# Side-chain replacements in a minibinder against a DUF3467 protein

The target is a DUF3467 domain-containing protein from Actinomycetes.

Target sequence: MPTQINFDLPAEVEAGTFADFASIWHTDNVFVLDFASLRGPATETHDELGEPQRSVNARVVTRVRIPPEQVFELAKALTRELEIWEQQTGKRATS

Starting binder, the first template: SRPPSAAEREALRIADAYRGRLSEEDYQEARRKIIAYFEGGLDASEFATPPDPDDPLAGRVFIPFGDPDEDENARAVLNTQLRIYLRYLARRAQ

A model of the two together, with the target as the first chain:
Amino acid sequence: MPTQINFDLPAEVEAGTFADFASIWHTDNVFVLDFASLRGPATETHDELGEPQRSVNARVVTRVRIPPEQVFELAKALTRELEIWEQQTGKRATS
Amino acid sequence: SRPPSAAEREALRIADAYRGRLSEEDYQEARRKIIAYFEGGLDASEFATPPDPDDPLAGRVFIPFGDPDEDENARAVLNTQLRIYLRYLARRAQ
Repeated sequence: MPTQINFDLPAEVEAGTFADFASIWHTDNVFVLDFASLRGPATETHDELGEPQRSVNARVVTRVRIPPEQVFELAKALTRELEIWEQQTGKRATS
Repeated sequence: SRPPSAAEREALRIADAYRGRLSEEDYQEARRKIIAYFEGGLDASEFATPPDPDDPLAGRVFIPFGDPDEDENARAVLNTQLRIYLRYLARRAQ
């Protein structure tokens, strides 16, 4: 007897969440994808060398944990979707 | 052979500030990687570092969702990754 998935998308998540960057890291057992936004104005600070730098706050807006075994499959799926998008729009994702 | 963008020049200046704290080999490698990144031959993972308990950002790869040449936020993210990488090289040289 085949199994099927009933897929639900709550209204409060349908628009998604804006992110400025991803932070990717892993342990032996999990890959962690942090999606973060930059928040507020940059301020001047000094680095460990005493040199001026600009500092801006970032907030993790979403964290996703993925088994290491699935990371390659995710990367392939993203690549395939990117190729379809390029074909449909005539744009290039890379320059 | 293209002229470096403002973002590339800034990244190179960040690396140059570390020159006195790096081996010459590491310094030249850092500059080569930055140039290659802006030429499109490398990605942010080339600046990855091992985790370090004294640097809470070490061990992460930061992927900007934008072009550092066009987007101030993307540039800030790239510069953050570069500083993490350069701090790692400086620690290794000690």

None of these binders has been made or assayed; all structures and outcomes are computed predictions.

(1) In the R60L/F65L/N73P/R83H mutant, the predicted interaction with the target is greatly weakened. In the template, R60 forms a salt bridge with target D34, F65 lies against target A19 through A22 and F35, and N73 and R83 hydrogen-bond to target D20 and Q53, respectively. The mutant cannot be placed reliably. Lost polar partners, a smaller side chain at 65 and a proline in helix 3 are all possible causes.

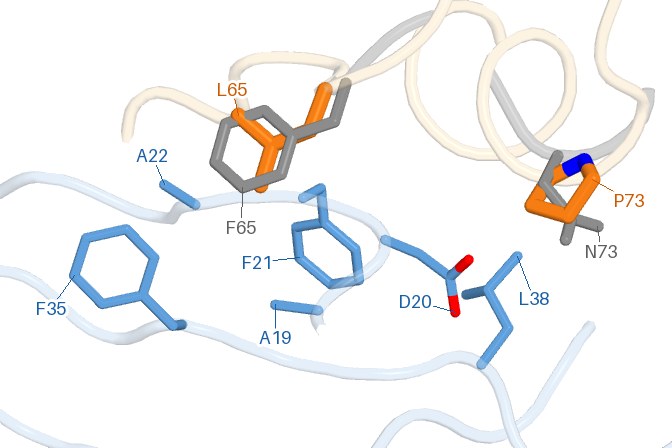
F65L and N73P near target D20, F21, F35 and L38, with old side chains gray, new ones orange and target residues blue. These views use one predicted model apiece and draw its polar contacts as dashes; only those that persist from model to model count as bonds in the text.

(2) For R21V/F62L, the computed verdict is stabilizing for binding. Valine keeps the arginine's contact with target L49, while the leucine in strand 1 retains target S23 but, in this model, lets go of target F21. Binder Y18 gains packing against target E48, which may contribute, although neither replacement can be credited alone. This mutant becomes the template.

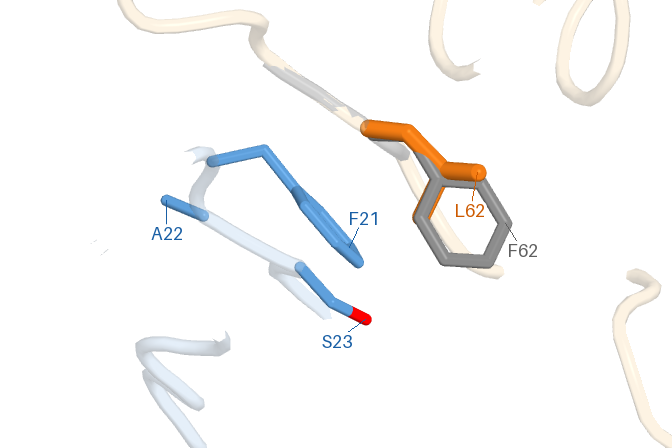
F62L beside target F21, A22 and S23.

(3) Set against the template, D43S/A44M/E46D shows superior predicted binding. These loop positions have no lasting contact with the target before or after replacement, so the contacts do not explain the gain. All three replacements are carried forward.

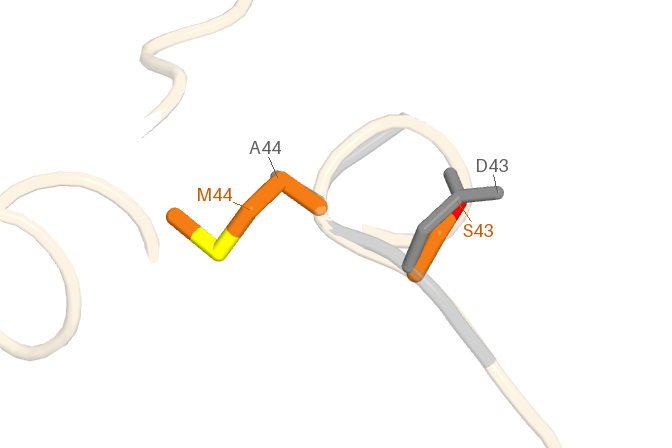
D43S and A44M, with no target residue near enough to draw.

(4) Incorporating A17V/Y18L/V61L/P64V is expected to reduce affinity sharply. In helix 1, L18 still meets target L49 but gives up the tyrosine's hydrogen bond and packing with target E48, while V17 settles against target E51. Binder L61 keeps the backbone hydrogen bond to target I24, and position 64 remains peripheral. Binder R83 also loses the salt bridge to target D47 that it makes in the current template. The losses at these adjacent acidic residues may account for part of the decline.

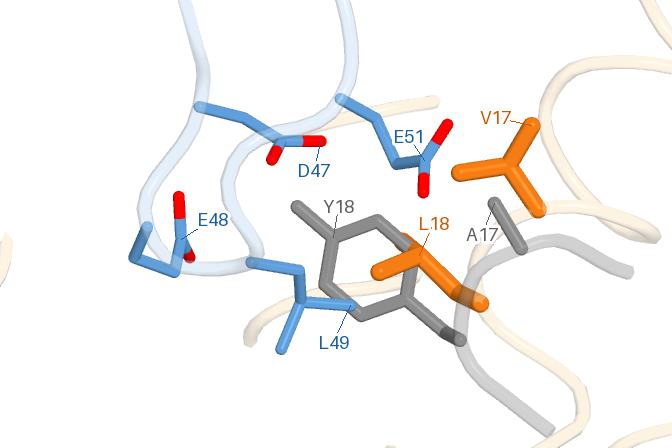
Y18L and A17V beside target D47, E48, L49 and E51.

(5) In the P64V/N73Q/V77M/R83F mutant, the modelled interaction is much weaker. In the template, P64 only grazes the target, whereas helix 3 presents N73 to target D20 and L38, V77 to target F21, and R83 to target D47. No dependable bound arrangement emerges for the mutant. Phenylalanine cannot form a salt bridge, and longer side chains at 73 and 77 may fit poorly. P64V, shared with mutant 4, could also contribute.

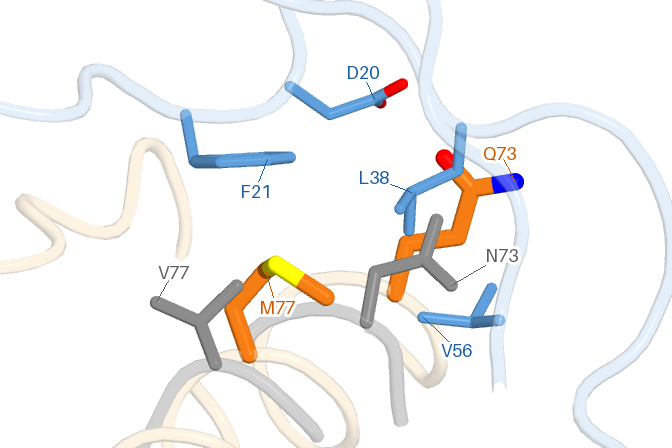
N73Q and V77M near target D20, F21, L38 and V56.

(6) The pair I34V/G66A is predicted to be roughly neutral for binding. One replacement trims a side chain in helix 2 and the other adds a methyl group to a loop. Neither position engages the target steadily in either form, which is consistent with the outcome. The template is retained.

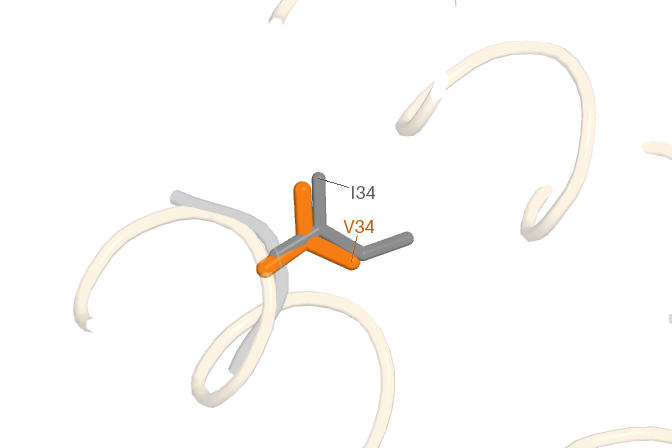
I34V, with no target residue within drawing distance.

(7) Compared with the template, L62I/F65Y is far inferior in computed binding. Binder L62 now touches both target F21 and S23, and isoleucine keeps only F21. Y65 reproduces the phenylalanine's contacts, including the backbone hydrogen bond to target D20, and binder I63 gains packing against target I24. Such modest changes hardly explain the size of the loss. Branching near the backbone at 62 may fit badly, or the new hydroxyl at 65 may be costly in largely nonpolar surroundings.

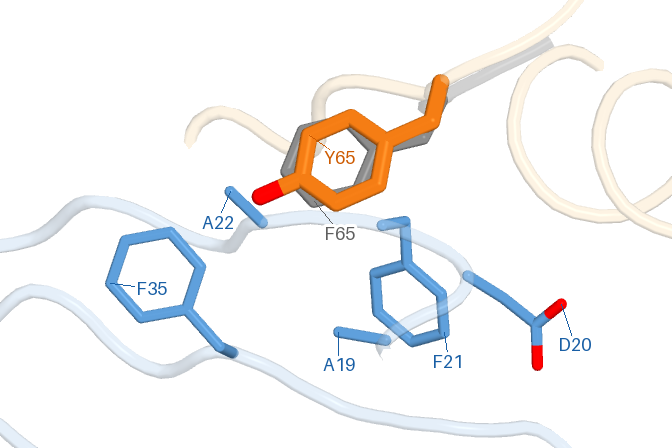
F65Y among target A19, D20, F21, A22 and F35.

(8) Introducing V21F/P64A/N73S is predicted to lower affinity. The binder's new phenylalanine still rests on target L49, and A64 is as marginal as the proline was. S73 stays against target D20 and L38 but lacks the hydrogen bond to D20, presumably because serine has a shorter reach. Binder Y18 also loses its packing with target E48, and either loss could matter.

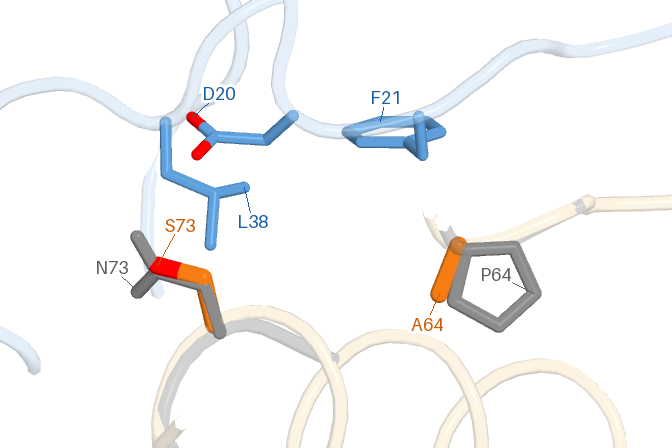
N73S and P64A beside target D20, F21 and L38.

(9) With L22I/D67P/R75A, the predicted interaction is essentially preserved. The two loop positions and position 75 in helix 3 make no persistent target contact, with old side chains or new. Binder Y18 again loses its packing against target E48, suggesting that this contact, as distinct from the hydrogen bond, can be spared. The replacements are not kept.

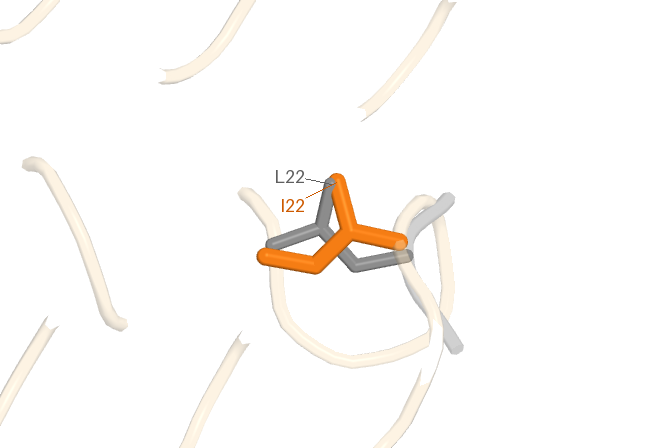
L22I, with no target residue close enough to show.

(10) For E8A/L22I, the computed verdict is approximately neutral for binding. Alanine removes a charge from helix 1, and isoleucine shifts the branch point of a loop side chain. Neither site holds on to the target before or after, and the template stands.

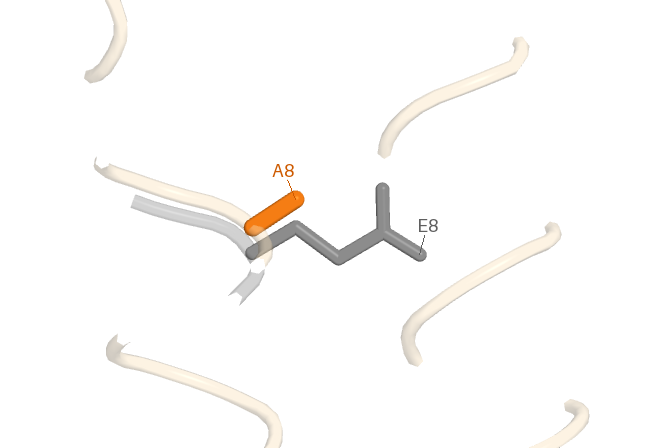
E8A, too far from the target for any of its residues to appear.

(11) When Y18D/R60F/V61F/F65H is set against the template, its predicted binding is far poorer. Its placement is uncertain, so only the template's contacts offer clues. Aspartate at 18 would put a negative charge near target E48, phenylalanine at 60 cannot pair with the charge of target D34, and histidine at 65 offers a more polar ring to target F21 and F35. V61F adds bulk where the binder's backbone bonds to target I24.

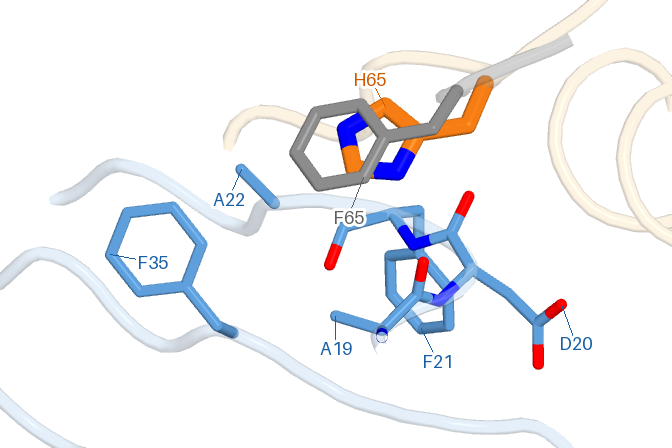
F65H, with the mutant laid onto the template's pose, near target A19, D20, F21, A22 and F35.

(12) Incorporating V21E/R60N/N73F is expected to cut affinity severely. Binder E21 still contacts target L49. N60 preserves the hydrogen bond to target S23 and the packing against target W25, but its neutral amide forfeits the salt bridge to target D34. F73 keeps target L38 while losing both hydrogen bond and packing with target D20. Leaving these aspartates without their binder partners is a likely cause.

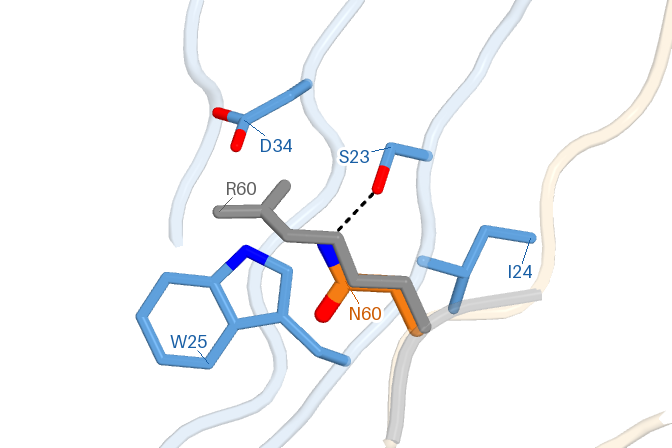
R60N beside target S23, I24, W25 and D34.

(13) In the R60M/R83L mutant, the computed interaction is greatly weakened. M60 still lies against target W25 but bonds to neither S23 nor D34. L83 merely brushes target Q53, in place of the salt bridge to target D47, and binder Y18 loses its packing with target E48. Nonpolar bulk seems a poor substitute for arginine's charged tip at one or both sites.

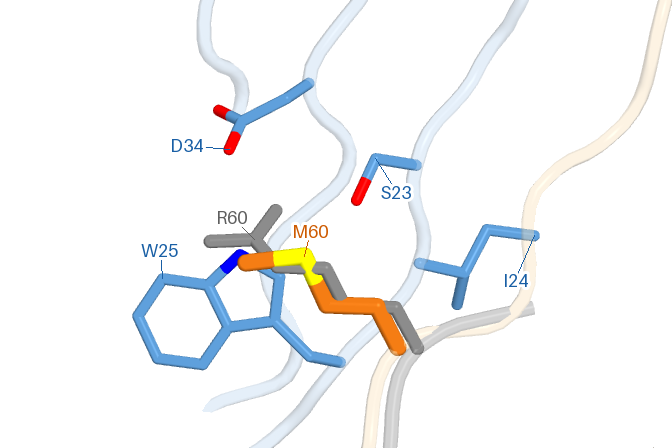
R60M beside target S23, I24, W25 and D34.

(14) The combination R60T/V77F/R87K is predicted to be strongly destabilizing for binding. T60 retains only target W25, while K87 keeps the arginine's contact with target E48. The larger F77 extends beyond target F21 to D20 and L38, perhaps disturbing binder N73, whose hydrogen bond to D20 disappears. Binder Y18 and V21 also lose packing with target E48 and L49, respectively. New packing of binder I63 against target A22 and a salt bridge from binder E72 to target R54 evidently do not compensate.

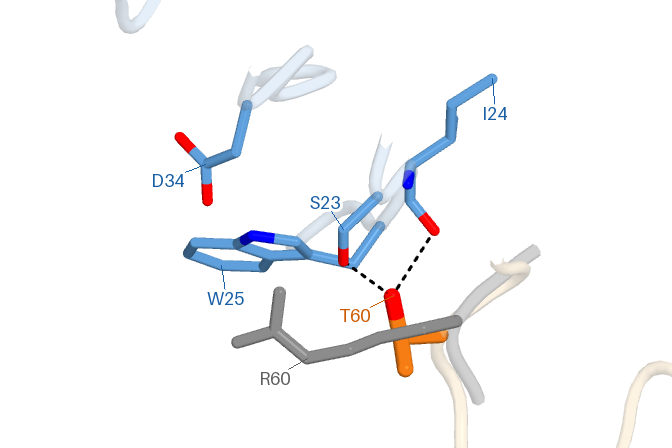
R60T beside target S23, I24, W25 and D34.

(15) Relative to the template, Y18S/R60H/P64Y has inferior modelled binding. S18 loses target E48 and only skims L49, while Y64, despite its size, scarcely reaches target D20 and F21. H60 keeps the hydrogen bond to target S23 and the contact with W25, but not the salt bridge to D34. The losses at 18 and 60 plausibly explain the decline. It is milder than in mutant 4, so removing the tyrosine was probably not the whole cause there.

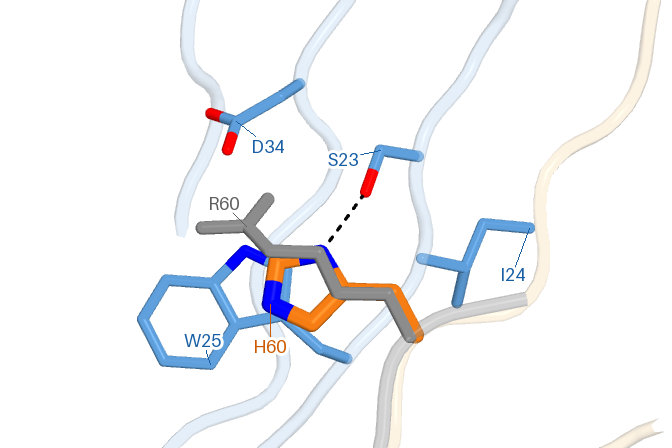
R60H beside target S23, I24, W25 and D34.

(16) Introducing E8A/A17T/G66A/D67P is predicted to raise affinity. T17, like the alanine, only grazes target L49 and E51, and the other positions make no sustained contact, so the interface offers no clear explanation. Alanine and proline might stiffen the loop following binder F65. However, E8A, G66A and D67P each appeared in a roughly neutral mutant, and A17T is never tried alone, so the gain belongs to the set. All four are kept.

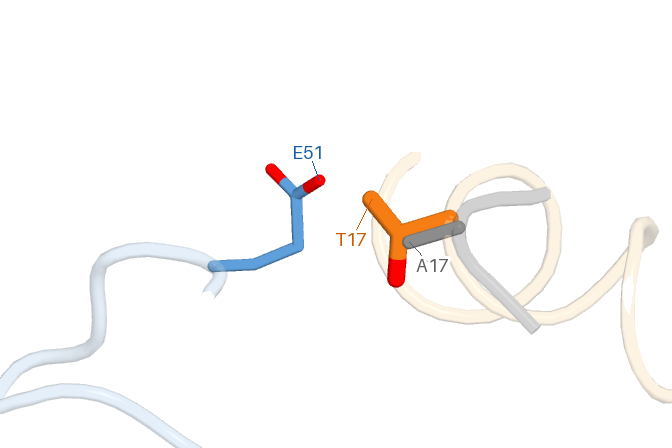
A17T beside target E51.

The best design is mutant 16, which combines E8A/A17T/R21V/D43S/A44M/E46D/F62L/G66A/D67P. Its predicted binding is far better than that of the starting binder, and its interface is modelled with confidence.

Final sequence: SRPPSAAAREALRIADTYRGVLSEEDYQEARRKIIAYFEGGLSMSDFATPPDPDDPLAGRVLIPFAPPDEDENARAVLNTQLRIYLRYLARRAQ

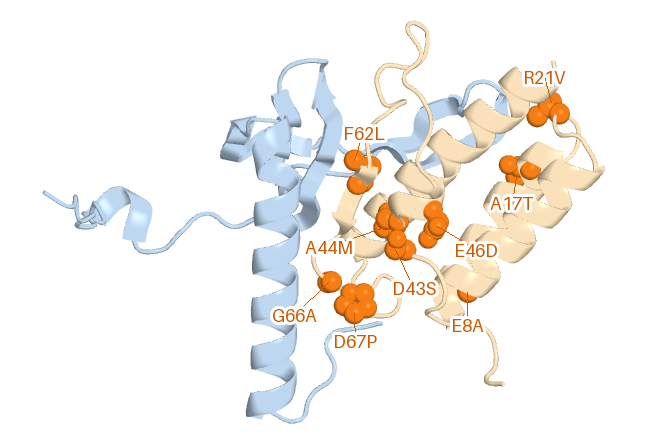
The whole final complex, with the target pale blue, the binder pale orange and side chains that differ from the start as orange spheres.

The predictions favor a binder that pairs with the target's strand through backbone hydrogen bonds, from V61, I63 and F65 to target I24, A22 and D20, respectively. Along this segment, they prefer arginine at 60, which serves target S23, W25 and D34 together, leucine at 62 against target F21 and S23, and phenylalanine at 65 against the patch around target A19, F21 and F35. Helix 3 supplies an amide at 73 for target D20, a compact nonpolar side chain at 77 for target F21, a positive charge at 83 for target D47, and a long side chain at 87 against target E48. Tyrosine at 18 hydrogen-bonds to target E48 and joins binder V21 against target L49.

The predictions disfavor combinations that remove the partners of these acidic target residues, enlarge position 77 or make the ring at 65 more polar. Since every mutant carries several replacements, each positional preference remains an inference. Positions with little or no target contact are also worth varying, as they can improve predicted binding while the central interactions stay in place.